Designing a minibinder against a bacterial ribosome recycling factor domain

A tryptophan on a loop is the landmark of this site, with a tyrosine, an aspartate and a phenylalanine nearby. The target is a ribosome recycling factor domain-containing protein from the bacterial candidate phyla, and the binder is a 69-residue miniprotein that meets it with two helices. Nothing here is measured: every structure and every effect on binding comes from a model.

Target sequence: MEFQEIINSIRPEIEILLADYKAELMKLRTGRLSPALIEDIEANCFGSLLPLKQMGSISSVGQRELLFTTWDKSYVEGAVAGIEQAGLGLSVRIDGPNIYLTAPALTEDSRKNLVLVLNKKKEEFFQELRRLRDKVWKTMQDKGQTGELREDDKFKGRDKLDEFTREQRDKMEEIAINKEKEIMA

Starting binder: LEEMIEAVQRMIRMLPKMIEEVKESGGDEEAKEAAIKMLQDMIKELFPLLQILFEEQQRRERRRHRRHQ

Predicted starting complex, target first:
């Protein structure tokens, strides 16, 4: 049916949206630091902005510790300032060109704040899902006006679109519930 | 390859000193601004280059290891 082809046309966008959602929720990890957390932070290098990944190497040296080694110690101050401006709550220790970043143990208040951020991100992605659904519905309405889609097929398509959208929303909700359990554990 | 890495590292180390020297020199402010911009542009070019050179060094070490097995 033509309305199913219209719905299927946004599957790639839905897959990207779900992948982006999962990636954003991964950033809310409670006890693990990964290089991805800081690698795109921009540091001021004597007037030039560069991401940390271009200024040195980043490695995980513990569950709650990263090591960033700048290629030259002259750039440590700018890198630390960029990291601190990012507001990630990391403790910083400097040893020559080496910058050790440690996440503090999470308090109950910090866990509650992470859940608030989680719920805010979830709602942002729900709104993007609604935007994609509305885009598809607009296409079905336009085809109904041109006669490319019969009136009853338009409404059957709407019902299928809403079922598909609900399925995606339920997936996002499940991911959020599991992430909240991870944060509060 | 190691010689290239060392040369780029030396340039990266010297660029902040050169920028500071230009800032504190006397002379035409427009000329000073242009010189600082050029030095800042060199920073933006040399860091990615150094990353590429280190990645190539790692690739050569991995190839050498396979040949000794």
């Amino acid at each position: 049916m033509e309305f199913q082809e219209i719905i299927n046309s946004i599957r790639p966008e839905i897959e990207i949206l779900l992948a982006d959602y999962k990636a954003e929720l991964m950033k809310l990890r409670t006890g693990r630091l990964s290089p991805a957390l800081i690698e795109d932070i921009e540091a001021n290098c004597f007037g030039s902005l560069l991401p940390l990944k271009q200024m040195g190497s980043i490695s995980s040296v513990g569950q709650r510790e990263l090591l960033f080694t700048t290629w030259d110690k002259s750039y440590v101050e700018g890198a630390v300032a960029g990291i601190e401006q990012a507001g990630l709550g990391l403790s910083v220790r400097i040893d020559g060109p080496n910058i050790y970043l440690t996440a503090p143990a999470l308090t109950e208040d910090s866990r509650k704040n992470l859940v608030l951020v989680l719920n805010k991100k979830k709602e942002e992605f729900f709104q993007e899902l609604r935007r994609l659904r509305d885009k598809v519905w607009k296409t079905m309405q336009d085809k109904g006006q041109t006669g490319e889609l019969r009136e009853d097929d338009k409404f059957k398509g709407r019902d299928k679109l809403d079922e598909f959208t609900r399925e995606q929303r339920d997936k996002m909700e499940e991911i959020a519930i599991n992430k909240e359990k991870e944060i509060m554990a | 390859l190691e010689e290239m890495i060392e040369a780029v590292q030396r340039m990266i180390r010297m660029l902040p000193k050169m920028i500071e020297e230009v800032k504190e020199s006397g002379g035409d402010e427009e000329a000073k601004e242009a010189a600082i911009k050029m030095l800042q542009d060199m920073i933006k070019e040399l860091f990615p280059l150094l990353q590429i050179l280190f990645e190539e060094q790692q690739r050569r070490e991995r190839r050498r290891h396979r040949r000794h097995q």

All mutations are in the binder, and each round is made on the best design so far and compared with it.

1. True or false: P16H strengthens predicted binding. P16, in the binder's first helix, rests against the target's F46 and Y75. Prediction: false; binding gets much weaker. The model finds no convincing way to dock the variant. A compact, nonpolar proline probably fits beside these aromatic rings better than a larger, polar histidine.

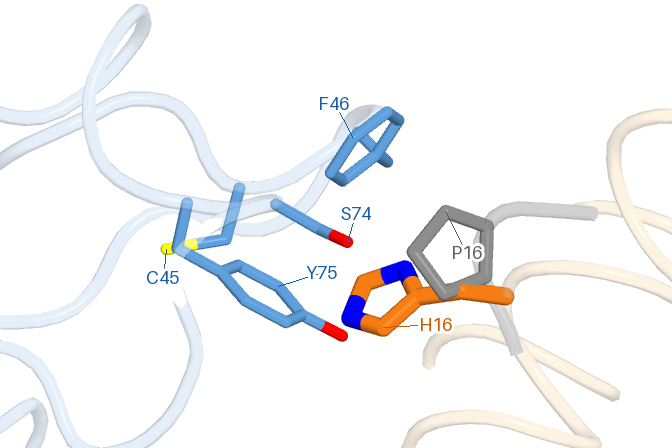
P16H laid onto the earlier design's pose near target F46 and Y75, with the old side chain gray, the new one orange and target residues blue. Dashes in these pictures mark polar contacts in a single prediction; only those that persist from model to model count as bonds in the text.

2. Does R13M make the binder bind better? R13, also in the first helix, lies against the target's D72 and forms a salt bridge with it. Prediction: no, it binds far worse, with no reliable placement. Methionine is long and flexible but uncharged, so losing the partner for the aspartate is the likely cost.

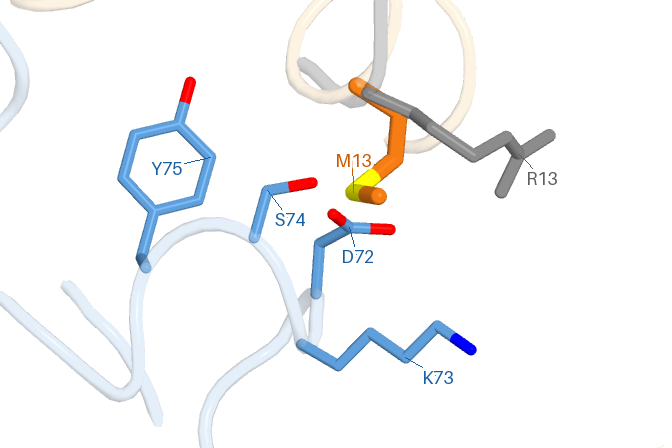
R13M laid onto the earlier design's pose near target D72 and Y75.

3. Does I12L/F47M gain or lose affinity? I12 touches the target's Y75 and hydrogen-bonds to it through the backbone. F47, in the second helix, sits against the target's L50, Q54, M55, W71 and Y75. Prediction: it gains a great deal, and both mutations carry forward. L12 keeps the Y75 contacts and reaches W71, while M47 keeps all its predecessor's partners except W71. Elsewhere, binder P16 meets target S74, and binder P48 and Q51 meet target Q54. Leucine's different branching and methionine's flexibility may let the helices settle more snugly, though neither mutation can be credited alone.

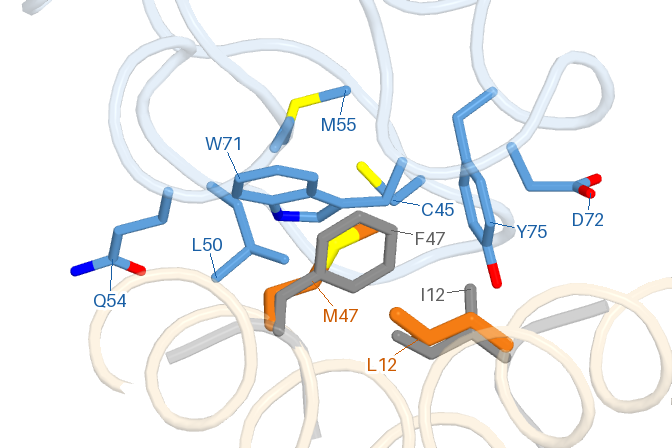
I12L/F47M with target L50, Q54, M55, W71 and Y75.

4. Suppose a colleague expects P48A/Q51R to bind more poorly: do you agree? Both old residues touch the target's Q54, and Q51 also hydrogen-bonds to the backbone of target K53. Prediction: no, it binds more strongly, and the pair is kept. A48 only grazes Q54, and R51 now lies against W71. Binder P16 loses target S74, and binder M47 loses Q54. Alanine may steady the second helix, and arginine suits the face of a tryptophan ring; either could account for the gain.

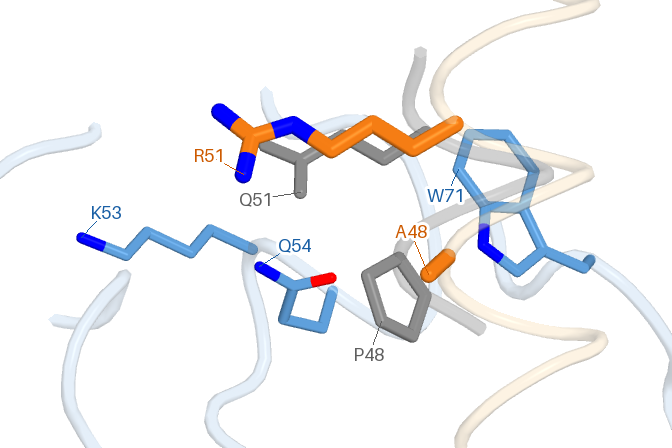
P48A/Q51R with target K53, Q54 and W71.

5. True or false: R13K/L15F improves predicted binding. R13 holds the salt bridge to the target's D72, while L15 just brushes target Y75. Prediction: false; binding is far weaker, and no dependable complex emerges. Lysine keeps the charge, but may lack the reach and hydrogen-bonding geometry of arginine. The bulky phenylalanine could equally be responsible.

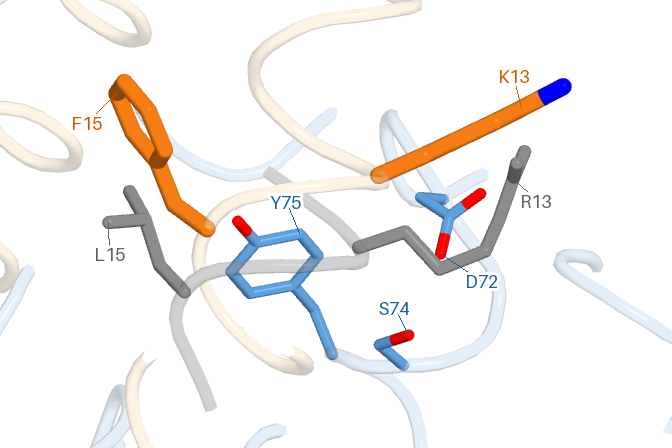
R13K/L15F with target D72, S74 and Y75.

6. Will I19S/M47L tighten binding? I19 has only a glancing contact with the target's F46, whereas M47 now nestles among target L50, M55, W71 and Y75. Prediction: no, binding drops sharply, and the model cannot settle on a pose. Leucine may fill this hollow less well than methionine or the original phenylalanine, or serine may weaken the binder's own hydrophobic packing.

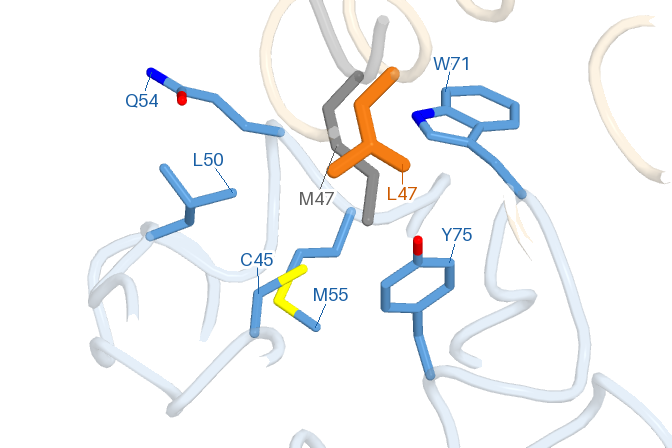
M47L with target L50, M55, W71 and Y75.

7. Which way does affinity move with F54K? F54, further along the binder's second helix, leans on the target's W71. Prediction: it falls steeply. K54 still touches W71, so the contacts alone do not explain the loss. Perhaps a flexible, charged chain makes a poor cover for the ring.

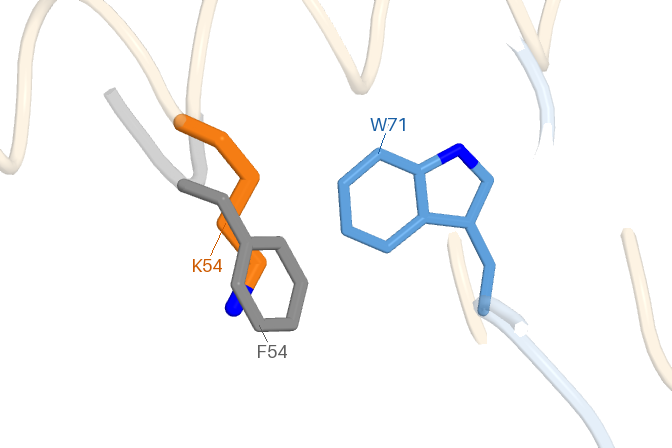
F54K beside target W71.

8. Is it fair to say that F54L binds more poorly? It replaces the same phenylalanine against the target's W71, this time with a nonpolar residue. Prediction: yes, far more poorly, with no trustworthy docking. Hydrophobic character is apparently not enough here, and the shape of the side chain may matter too.

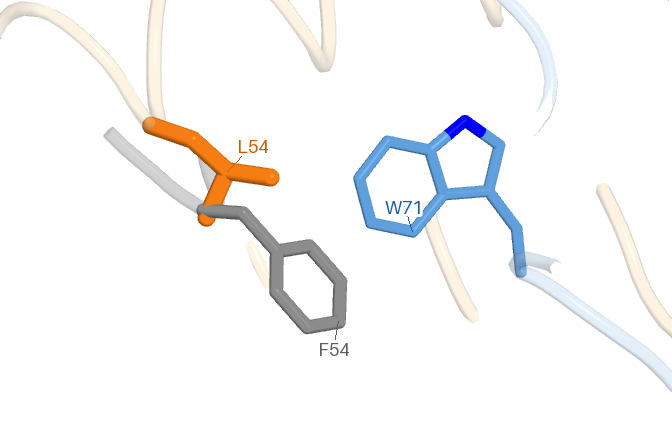
F54L beside target W71.

9. True or false: Q9Y strengthens predicted binding. Q9, in the first helix, hydrogen-bonds to the backbone of the target's W71. Prediction: false; binding weakens greatly, and the binder's position becomes uncertain. A rigid tyrosine ring may be hard to accommodate where a slim glutamine approaches the target's loop.

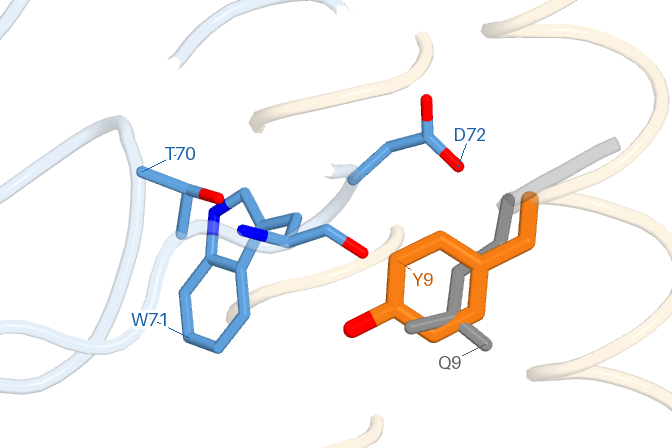
Q9Y laid onto the earlier design's pose near target T70, W71 and D72.

10. Does L12V help the binder hold on? In the current model, L12 rests on the target's Y75 and makes a backbone hydrogen bond to it. Prediction: no, it binds worse. V12 keeps both interactions, but binder R51 now lies near the like charge of target K53. That repulsion may contribute, as may valine's smaller size compared with leucine or isoleucine.

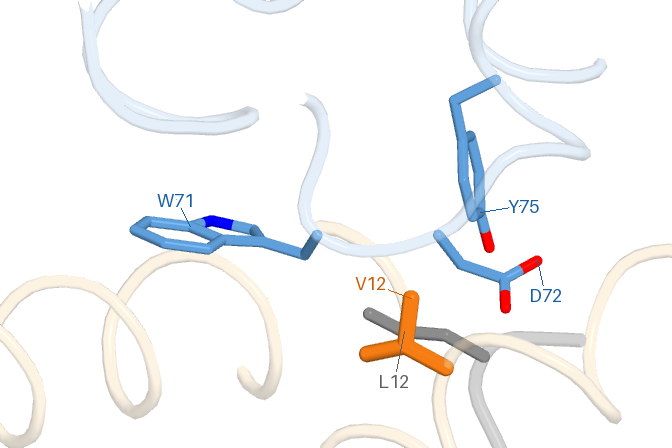
L12V with target W71, D72 and Y75.

11. Is L12Q/R51Q a gain or a loss? L12 lies against the target's Y75, and R51 against its W71. Prediction: a large loss of affinity, with no credible bound arrangement. Because earlier designs dock with glutamine at 51, suspicion falls on placing a polar amide at 12, although this pair does not prove it.

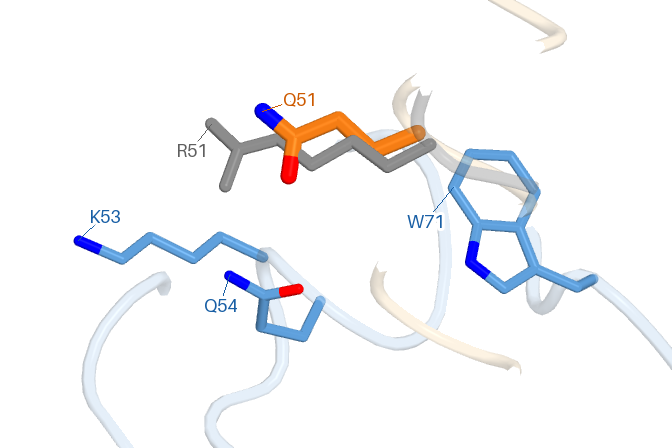
R51Q laid onto the earlier design's pose near target K53, Q54 and W71.

12. Would you side with someone who says Q9N/A48P binds less well? Q9 reaches the backbone of the target's W71, and A48 hardly meets target Q54. Prediction: yes, it binds much less well, and no firm pose is found. Asparagine may be too short to sit as glutamine does. Proline may also disturb the second helix, though earlier designs tolerate it.

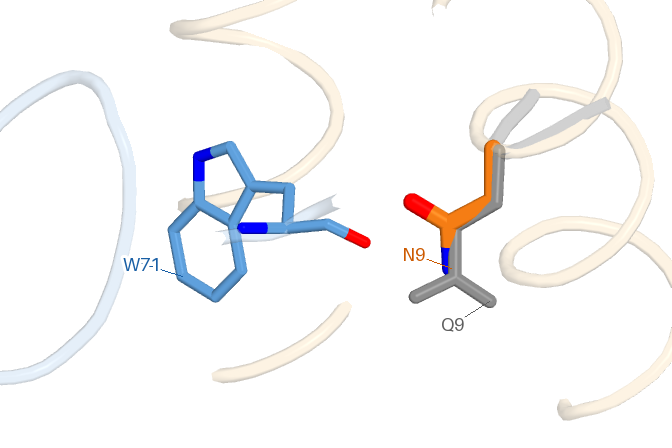
Q9N laid onto the earlier design's pose near target W71.

13. True or false: L50M strengthens predicted binding. This is the binder's L50, in the second helix, which touches the target's W71. Prediction: true, binding improves, and M50 carries forward. Its partner is still W71, so no new contact explains the gain. A flexible, sulfur-containing chain may simply mould better to the ring.

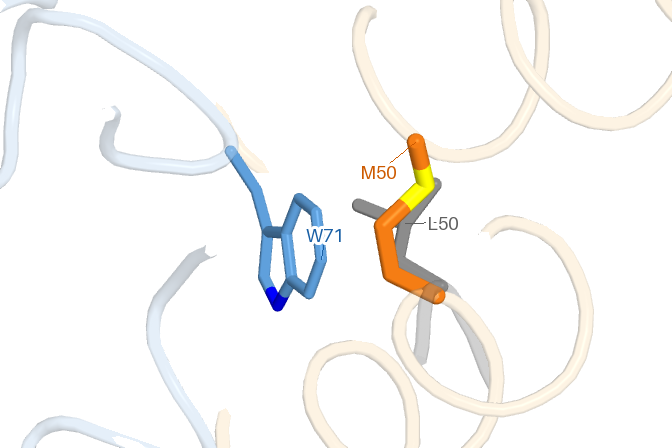
Binder L50M beside target W71.

14. Does Q40M/R51I make for a better binder? Q40, in the second helix, hydrogen-bonds to the backbone of target F46, touches target G47, and makes a backbone hydrogen bond with target S48. R51 covers the target's W71. Prediction: no, it binds far worse. M40 touches target C45 and S48 without those hydrogen bonds, I51 meets target Q54 instead of W71, and binder M47 loses target L50. Added hydrophobicity seems a poor trade for the lost interactions, but the two mutations cannot be separated.

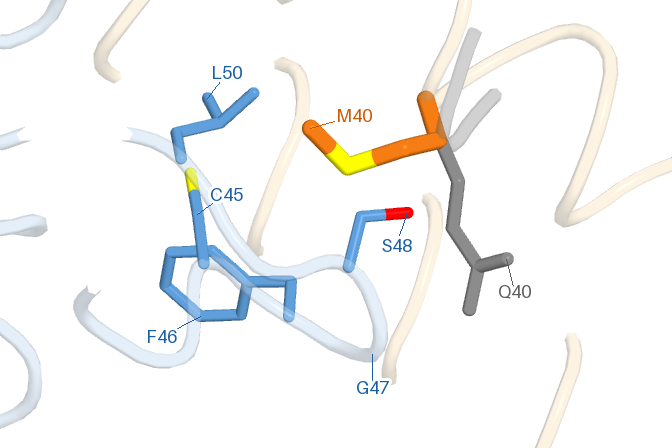
Q40M with target C45, F46, G47 and S48.

15. Does F54I raise or lower affinity? With M50 in place, binder F54 touches the target's S57 as well as W71. Prediction: neither; it stays about the same, and F54 is retained. I54 keeps W71 but not S57, and binder Q9 loses its hydrogen bond. So neither that bond nor an aromatic ring at 54 appears indispensable. The contacts do not show why isoleucine serves where leucine does not; its branching may matter, or the neighbouring M50, absent in round 8.

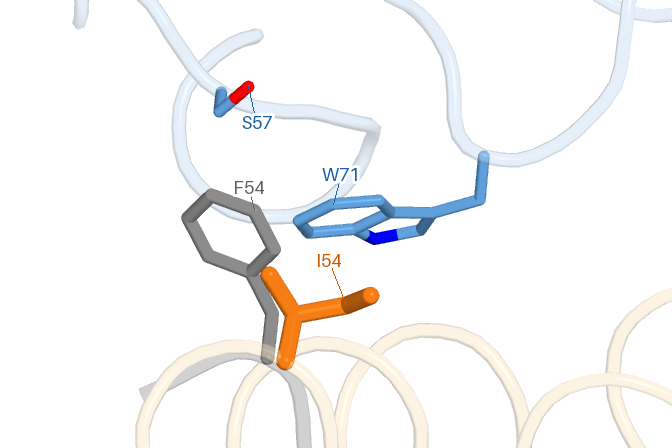
F54I with target S57 and W71.

16. Is a colleague right to expect poorer binding from L12V/Q40W? L12 now touches the target's W71 and Y75, and Q40 makes its hydrogen bonds along the target's F46 to S48 stretch. Prediction: yes, binding is far weaker, and the model cannot place the binder with confidence. Valine alone is already unfavourable in round 10, and tryptophan probably adds crowding while removing the glutamine's amide.

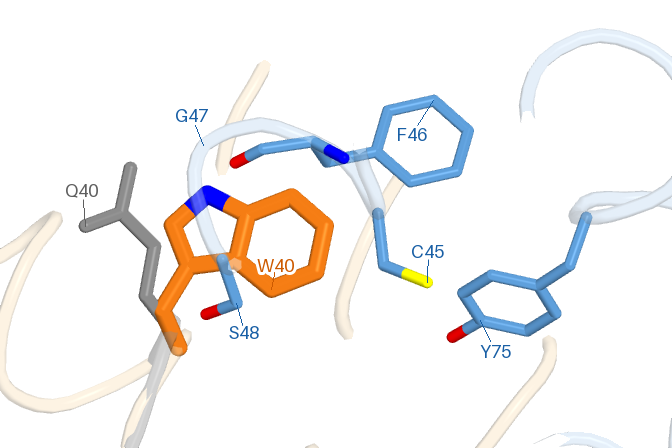
Q40W laid onto the earlier design's pose near target F46, G47, S48 and Y75.

The best design overall is that of round 13, carrying I12L/F47M/P48A/L50M/Q51R. It is predicted to bind far better than the start, with a confidently modelled interface.

Final binder: LEEMIEAVQRMLRMLPKMIEEVKESGGDEEAKEAAIKMLQDMIKELMALMRILFEEQQRRERRRHRRHQ

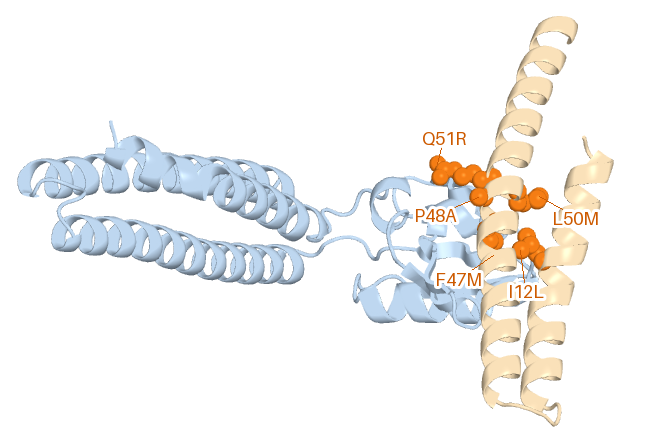
The whole final complex, with the target pale blue, the binder pale orange and the side chains that differ from the start as orange spheres.

What does this target want? The predictions favor a largely nonpolar cover for its W71 and Y75, supplied by binder L12, M47, M50 and F54, with R51 also lying against the tryptophan. Isoleucine is comparable at 54 alongside M50. The small binder P16 fits by the target's F46 and Y75, as does I43, which is never varied. Around this core, the predictions favor keeping the binder's polar residues: R13 for target D72, Q40 for the backbone near target F46, and Q9 by the W71 loop. Binder A48 comes with an improvement, though its own share is unknown.

The predictions argue against histidine at 16, methionine at 13, tyrosine at 9, valine at 12, and lysine or leucine at 54. Replacing Q40 or M47 also looks risky, although those changes are seen only in pairs. Above all, they favor a close fit of shape, since one nonpolar side chain often fails to stand in for another.